# A nanobody against a BolA family transcriptional regulator

Let's begin with the surface our nanobody covers: a helical face and the exposed edge of a neighbouring strand, on a BolA family transcriptional regulator from Fastidiosibacteraceae. Every structure and binding outcome here is a prediction, with no measurement behind it.

Here is the target: MNTLEKEIIDKLEKAFSPSTLELIDETHKHQKHKQFQAGKSHFKLRIASEQLSSLSTLKAHQAIYTCLGELMQTQIHALSIQIDKS

And here is the starting binder: EVQLVESGGGVVQPGGSLRLSCAASGFTFSDADMYWYRQAAGIERELIASIYYDGKTKYVDSVKGRFTISRDNSENTMYLQMNSLRAEDTGLYYCTAMVFDPEGEDTITFENYWGQGTLVTVSS

In silico complex, binder last:
């Protein structure tokens, strides 16, 4: 698990105390494309917490990317966020 | 193809004003959160202002009261009005966008994009 992944997980654990947290690096799925953007990462996130379950779907997703802050703008090109209920 | 094109940079005296524009295309502008970053020589990029899809704004303390971010969804354009400019405001100003796409009932994908930047020089 690399430094970026550890930072993402740490921020989410501190903010939401999730019961489920899974982060998958999907950058390799795009490396064969001619438009692949080097130095930018693609992730799939699966997360569940009581705090997120109390929000509407859009607000819960916004809370997650807001929590990641500058990582979202500077180090992550794409993030697919799946929020599990309960 | 997502494109973000900044304009309005230039040379201005301290105390002066500039208005930056960011023309956007290739995505649903009204759904995106938009940001201005700046970068002075030898320093990391700094987020300075945010405008969310619902029109709410946030600023860092160093620009509060002097800079105003706004958006015009009918023109697919974001603006930064910069007043009372100071030497420390000199830098390259970037427009950025967080574009989202729902993939189902419980999944949303977020993608970020950056413009090329427009240079602002305050009397130096």
């Amino acid at each position: 698990m690399n430094t970026l992944e550890k930072e993402i997980i740490d921020k989410l654990e501190k903010a939401f105390s999730p019961s489920t947290l899974e982060l998958i690096d999907e950058t390799h799925k795009h490396q064969k494309h001619k438009q692949f953007q080097a130095g930018k990462s693609h992730f799939k996130l699966r997360i569940a917490s009581e705090q997120l379950s109390s929000l509407s779907t859009l607000k819960a997703h916004q809370a997650i990317y807001t929590c990641l802050g500058e990582l979202m703008q500077t180090q992550i090109h794409a993030l697919s966020i799946q929020i599990d209920k309960s | 193809e997502v494109q973000l094109v900044e304009s309005g940079g230039g040379v201005v005296q301290p105390g002066g004003s500039l208005r930056l524009s960011c023309a956007a295309s290739g995505f649903t502008f009204s759904d995106a959160d938009m940001y201005w970053y700046r970068q002075a020589a030898g320093i990391e990029r700094e987020l300075i202002a945010s405008i969310y899809y619902d029109g709410k704004t946030k600023y860092v303390d160093s620009v509060k009261g002097r800079f105003t971010i706004s958006r015009d969804n009918s023109e697919n354009t974001m603006y930064l009005q910069m007043n009372s400019l100071r030497a420390e405001d000199t830098g390259l100003y970037y427009c950025t966008a967080m574009v989202f796409d729902p993939e189902g009932e419980d999944t949303i994908t977020f993608e970020n994009y950056w413009g090329q930047g427009t240079l602002v020089t305050v009397s130096s």

Numbering runs sequentially along each chain, not by an antibody scheme. The binder's CDR3 loop pairs backbone to backbone with target His77, Leu79, Ile81 and Ile83, while its side chains reach the helical face. Each variant builds on the running best.

## p.Tyr35His

Per the model, p.Tyr35His probably lowers affinity. Binder Tyr35, in CDR1, only grazes target Tyr65 and Gln73. The histidine variant cannot be placed reliably on the target, so contacts can't tell us why it suffers. We keep the starting design.

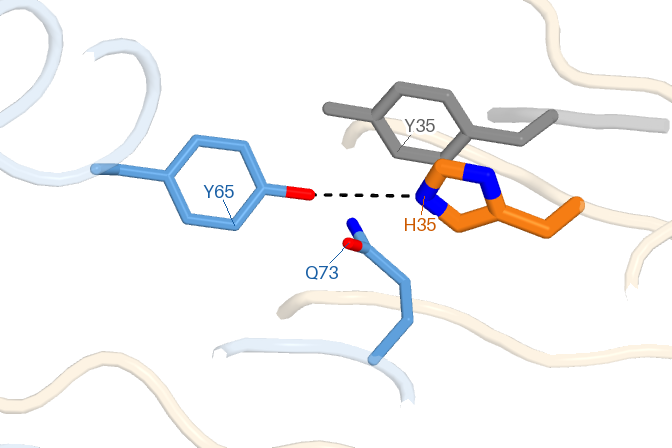
The p.Tyr35His swap, with the old side chain gray, the new one orange, and target Tyr65 and Gln73 blue. Throughout, dashed lines are the polar contacts of just the one model drawn; the discussion ignores those that don't recur across predictions.

## p.Met98Ile and p.Glu105Pro

The variant with p.Met98Ile and p.Glu105Pro is predicted to be affinity-enhancing. Isoleucine keeps methionine's packing against target Tyr65 and Met72 and adds Gln73. Proline, like the glutamate before it, just brushes target Thr57. A branched side chain may fit better, or proline may stiffen the loop. Both swaps enter the running best.

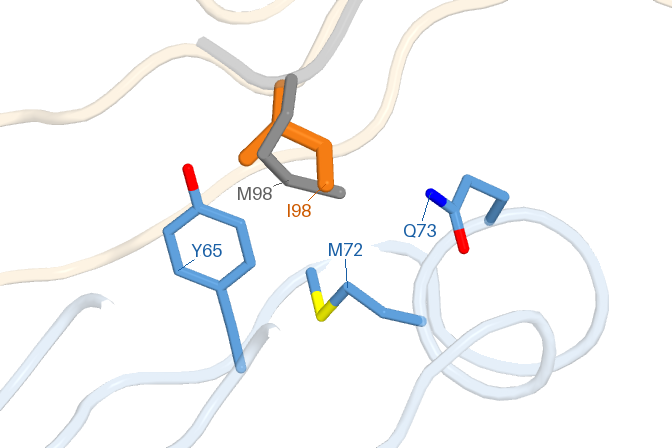
The p.Met98Ile swap beside target Tyr65, Met72 and Gln73.

## p.Glu111Asp and p.Asn112Gly

Here's what p.Glu111Asp and p.Asn112Gly do to this binder: they sharply lower predicted affinity. Binder Glu111 makes little contact, but Asn112 hydrogen-bonds to the backbone of target Met72, Gln73 and Ile76. Glycine has no side chain for that job. Still, we have no trustworthy structure of this variant, and the aspartate may share the blame. We keep neither.

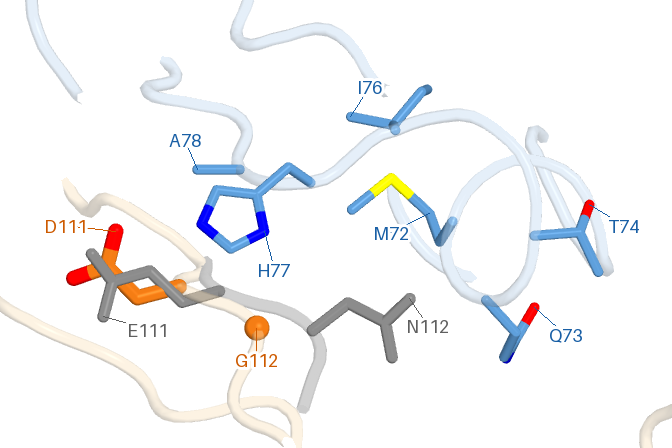
The p.Asn112Gly and p.Glu111Asp swaps near target Met72, Gln73, Ile76, His77 and Ala78.

## p.Asp33Tyr and p.Ile98Trp

If we introduce p.Asp33Tyr and p.Ile98Trp, we see looser predicted binding. Tyrosine trades aspartate's hydrogen bond to target Tyr65 for packing, and tryptophan leaves target Gln73 to reach Ile76, His77 and Ala78. New hydrogen bonds form elsewhere, but binder Tyr37 comes off target Gln73 and Thr74. Perhaps the added bulk shifts the binder. We drop both.

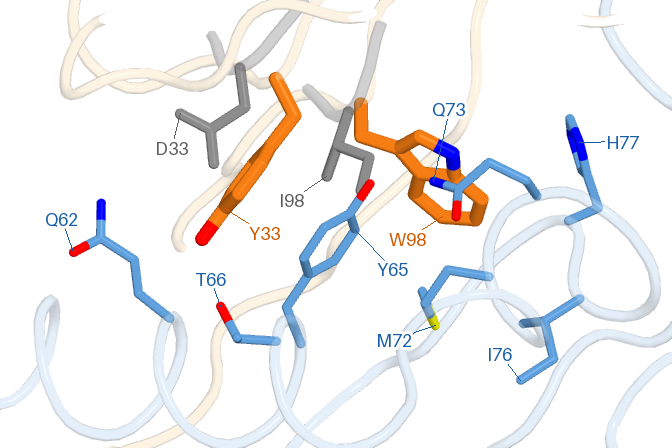
The p.Ile98Trp and p.Asp33Tyr swaps around target Tyr65, Met72, Gln73, Ile76 and His77.

## p.Tyr52Lys, p.Asp106Asn and p.Asn112Ser

If the binder takes on p.Tyr52Lys, p.Asp106Asn and p.Asn112Ser, its engagement is expected to be enhanced. Binder Asp106 sits near another negative charge, target Asp84; neutral asparagine hydrogen-bonds to that residue and to the Ile83 backbone. Serine preserves the bonds to the target backbone at Met72 and Ile76, while lysine merely skims target Thr66. Binder Tyr37 also gains a hydrogen bond to target Glu70. Relieving repulsion plausibly helps, though no swap is isolated. All three carry forward.

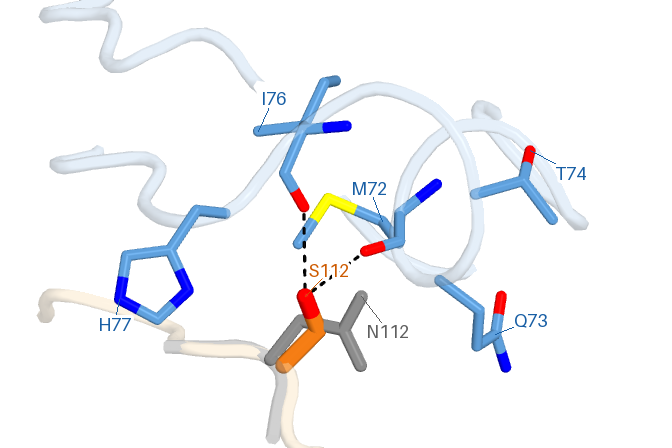
The p.Asn112Ser swap among target Met72, Gln73, Thr74, Ile76 and His77.

## p.Glu111Tyr

Under p.Glu111Tyr, computed affinity moves upward. Both side chains rest on target Ala78, but an aromatic ring probably suits that small nonpolar residue better than a carboxylate does. Nearby, binder Tyr113 picks up target Gln35. Tyrosine joins the running best.

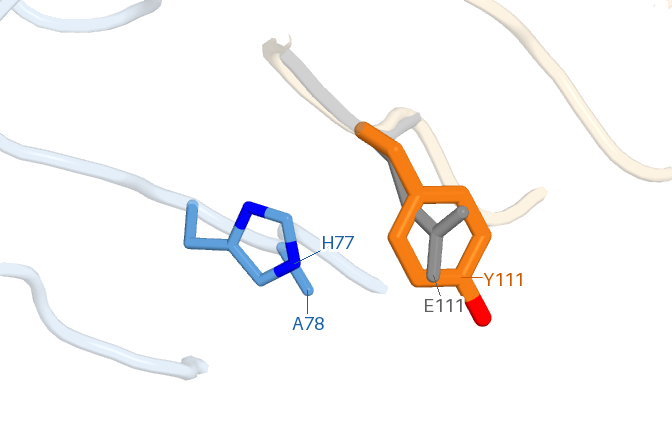
The p.Glu111Tyr swap next to target His77 and Ala78.

## p.Lys52Asn and p.Thr96Tyr

Per the model, p.Lys52Asn with p.Thr96Tyr probably lowers affinity a great deal. Asparagine makes no lasting contact, while tyrosine presses against target Gln73, which threonine hardly reaches. Binder Tyr35 loses that same glutamine, and binder Tyr37 loses target Glu70's hydrogen bond and the packing against Thr74. The new ring may be crowding its neighbours. Neither swap stays.

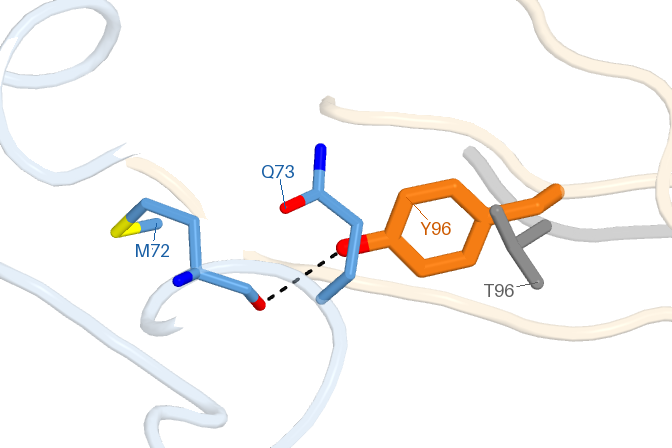
The p.Thr96Tyr swap by target Met72 and Gln73.

## p.Thr96Gln, p.Thr109Ala and p.Phe110Ala

The variant with p.Thr96Gln, p.Thr109Ala and p.Phe110Ala is modelled as strongly affinity-lowering. Glutamine gains a hydrogen bond to target Gln73's backbone, but binder position 109 loses its bond to target Ser80. Position 110 keeps its backbone pairing yet gives up packing against target His61, Tyr65 and Ile81, probably leaving a hollow. The running best stands.

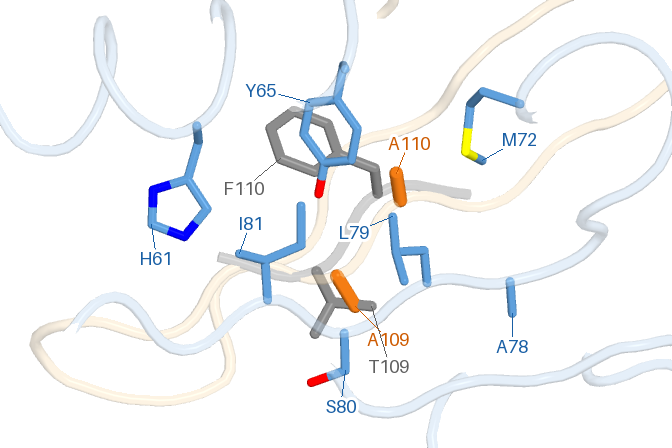
The p.Phe110Ala and p.Thr109Ala swaps facing target His61, Tyr65, Leu79, Ser80 and Ile81.

## p.Asp31Thr and p.Pro102Ile

Here's what p.Asp31Thr and p.Pro102Ile do: they raise predicted affinity. Neither position holds a stable contact with the target, before or after, and binder Tyr113 actually lets go of target Gln35. The contacts don't explain this gain. Both swaps carry forward.

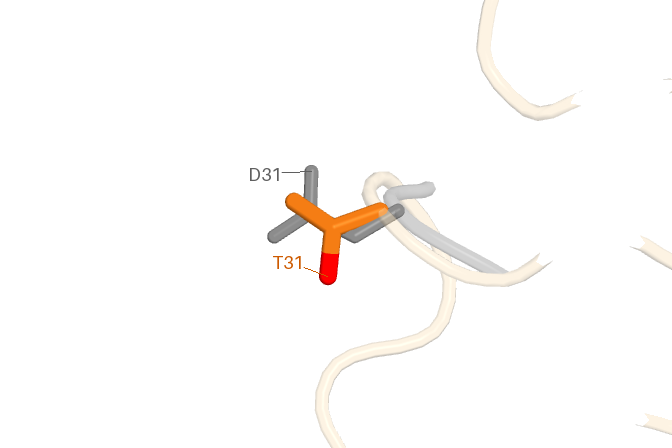
The p.Asp31Thr swap, with no target residue close enough to draw.

## p.Asn106Ser and p.Ile108Thr

If we introduce p.Asn106Ser and p.Ile108Thr, the model shows looser binding. Both positions stay paired with the target strand, but position 106 loses its other hydrogen bonds to target His61 and Ile83. Threonine, smaller and more polar than isoleucine, keeps target His61 but loses Leu58. Either loss could matter, and we keep neither swap.

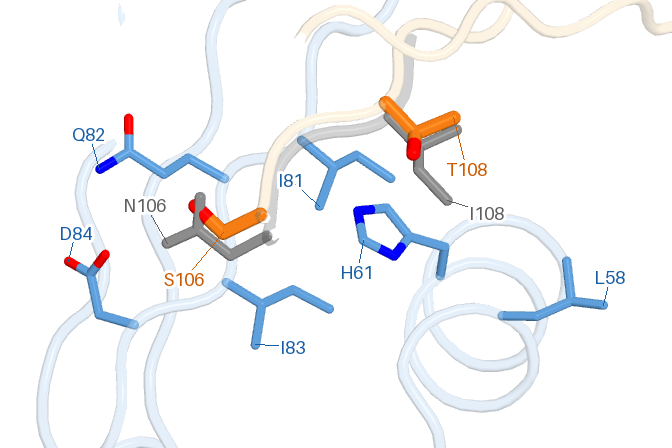
The p.Ile108Thr and p.Asn106Ser swaps along target Leu58, His61, Ile81 and Ile83.

## p.Tyr111Phe

If the binder takes on p.Tyr111Phe, its engagement is expected to be roughly preserved. Phenylalanine lies against target Ala78 just as tyrosine does, suggesting that the ring matters more than the hydroxyl. The running best retains tyrosine.

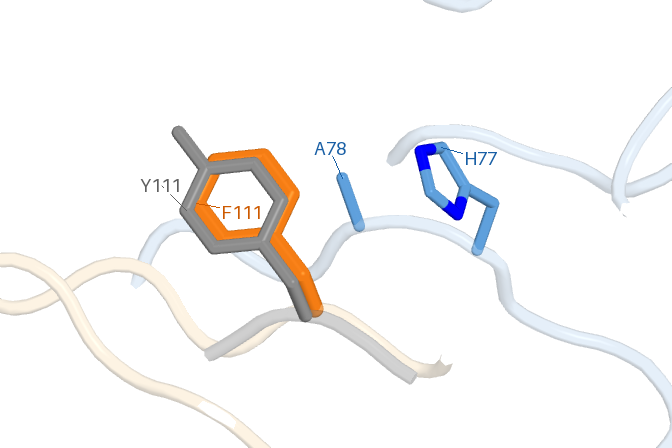
The p.Tyr111Phe swap beside target His77 and Ala78.

## p.Tyr53Asn, p.Phe110Arg and p.Ser112Asp

Under p.Tyr53Asn, p.Phe110Arg and p.Ser112Asp, predicted affinity moves steeply downward. Binder position 53 loses only glancing contacts. Arginine lies against target Tyr65 and Met72 but abandons His61, Gln62 and Ile81. Aspartate forms a salt bridge with target Lys40, yet forfeits serine's bonds to the Met72 and Ile76 backbone, presumably because a carboxylate cannot donate hydrogen bonds. Charge may suit neither site. We discard all three.

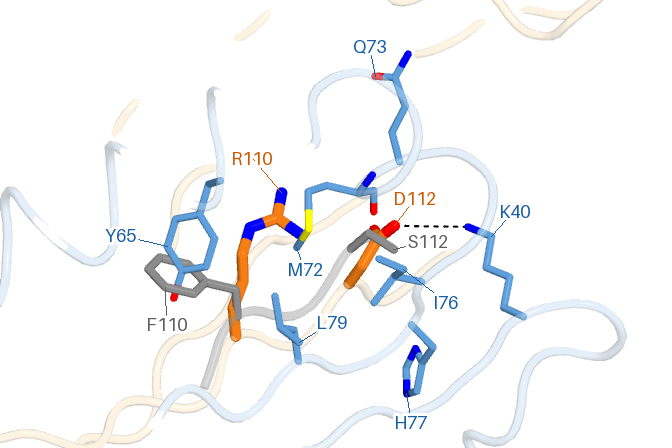
The p.Phe110Arg and p.Ser112Asp swaps with target Lys40, Tyr65, Met72, Ile76 and His77.

## p.Ile98Leu and p.Phe100Tyr

Per the model, p.Ile98Leu with p.Phe100Tyr probably lowers affinity. Leucine keeps target Tyr65 but loses Met72 and Gln73, and tyrosine gives up phenylalanine's contact with target Leu58. These are conservative swaps, yet a moved branch or an added hydroxyl may be enough to spoil close packing. Neither is kept.

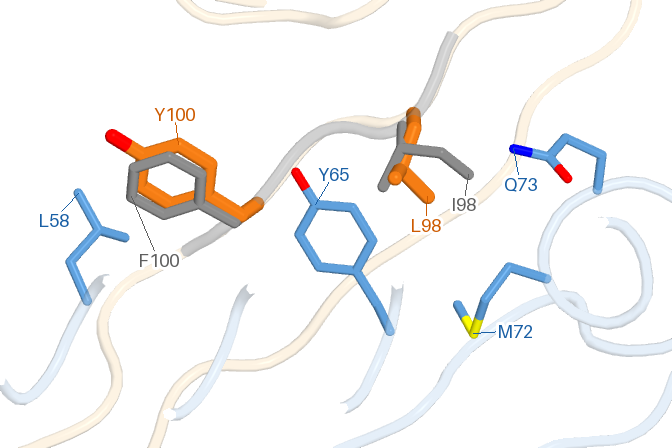
The p.Ile98Leu and p.Phe100Tyr swaps near target Leu58, Tyr65, Met72 and Gln73.

## p.Thr96Gln and p.Phe110Trp

The variant with p.Thr96Gln and p.Phe110Trp is predicted to be strongly affinity-lowering. Locally, both add contacts: glutamine bonds to target Gln73's backbone, and tryptophan adds target Met72 to phenylalanine's partners. But binder Asp33 and Tyr37 lose their hydrogen bonds to target Tyr65 and Glu70, respectively. Larger side chains may win local contacts at the expense of the overall fit. We drop both.

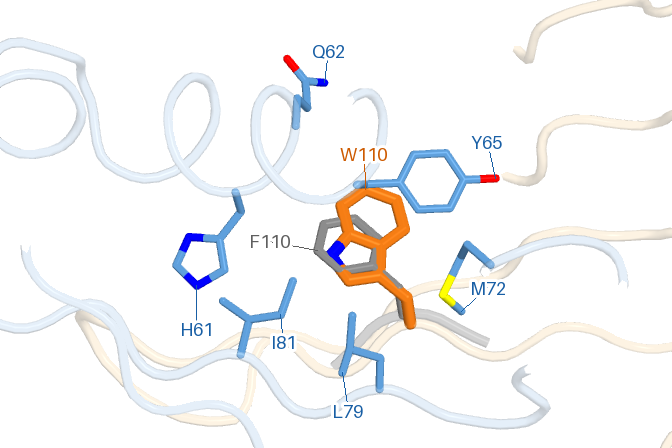
The p.Phe110Trp swap among target His61, Gln62, Tyr65, Met72, Leu79 and Ile81.

## p.Gly104Ser

Here's what p.Gly104Ser does: it leaves computed affinity about unchanged. Neither residue settles against the target, so this loop position seems to have room for a small side chain. Binder Tyr113 regains target Gln35 without evident benefit. Glycine stays.

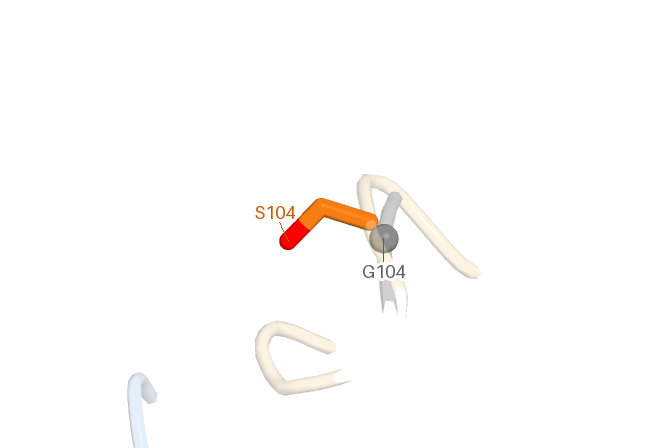
The p.Gly104Ser swap, with no target residue near enough to show.

## p.Phe110Trp and p.Tyr111Asp

If we introduce p.Phe110Trp and p.Tyr111Asp, we see much looser predicted binding. Tryptophan holds target His61, Tyr65 and Ile81 but loses Gln62, and aspartate scarcely reaches target Ala78. Binder Tyr37 loses its bond to target Glu70, and binder Leu47 its packing there. Extra bulk at 110 and the missing ring at 111 are both plausible causes. The running best is unchanged.

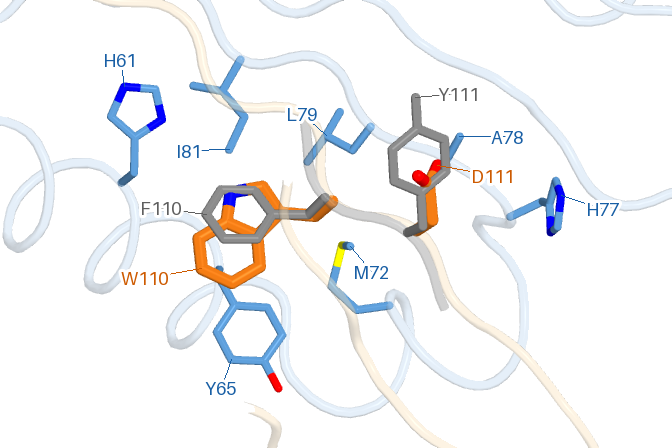
The p.Phe110Trp and p.Tyr111Asp swaps facing target His61, Tyr65, His77, Ala78 and Ile81.

## p.Asn106Arg

If the binder takes on p.Asn106Arg, its modelled engagement is more or less preserved. The binder backbone still bonds to target His61 and Ile83. Arginine exchanges asparagine's side-chain hydrogen bond for packing against target Ile83 and Lys85, while bringing its positive charge near that lysine. These effects may cancel. We keep asparagine.

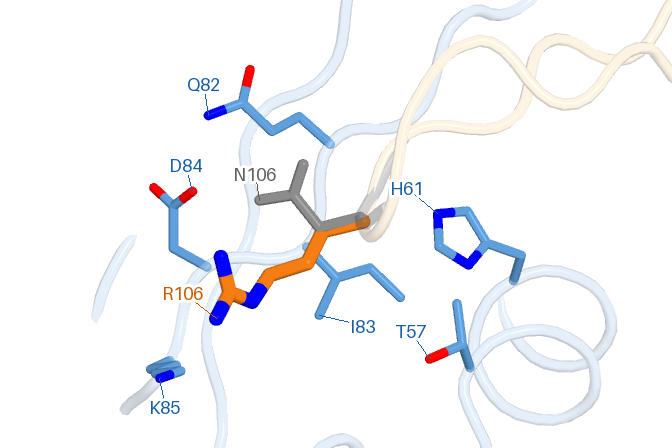
The p.Asn106Arg swap by target His61, Ile83, Asp84 and Lys85.

## The design and what this target wants

The overall best carries p.Asp31Thr, p.Tyr52Lys, p.Met98Ile, p.Pro102Ile, p.Glu105Pro, p.Asp106Asn, p.Glu111Tyr and p.Asn112Ser. It is predicted to bind far better than the starting design, with a confidently modelled interface.

Here is its sequence: EVQLVESGGGVVQPGGSLRLSCAASGFTFSTADMYWYRQAAGIERELIASIKYDGKTKYVDSVKGRFTISRDNSENTMYLQMNSLRAEDTGLYYCTAIVFDIEGPNTITFYSYWGQGTLVTVSS

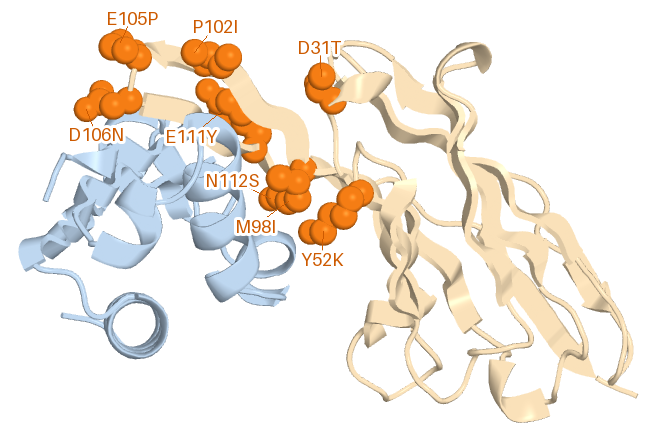
The whole complex, with the target pale blue, the binder pale orange, and side chains that differ from the start as orange spheres.

So what do the predictions favor? First, a CDR3 that pairs with the target backbone through binder positions 106, 108, 110 and 112. Second, well-fitted nonpolar side chains on the helical face: binder Ile98 against target Tyr65 and Met72, binder Phe100 and Ile108 against target Leu58, and binder Phe110 among target His61, Tyr65 and Ile81. The cleanest evidence is for an aromatic ring at binder position 111, over target Ala78. Position 112 appears to want a hydrogen-bond donor such as serine or asparagine, and 106 accepts asparagine or arginine.

The predictions also favor preserving the hydrogen bonds from binder Asp33 to target Tyr65 and from binder Tyr37 to target Glu70; the latter disappears in most of the steepest declines. On the binder, they argue against histidine at 35, larger residues at 96, replacing Phe110, and acidic residues at 106, 111 or 112. Most of those warnings come from combined swaps, so treat them as inferences, and judge each new contact by what it costs across the rest of the interface.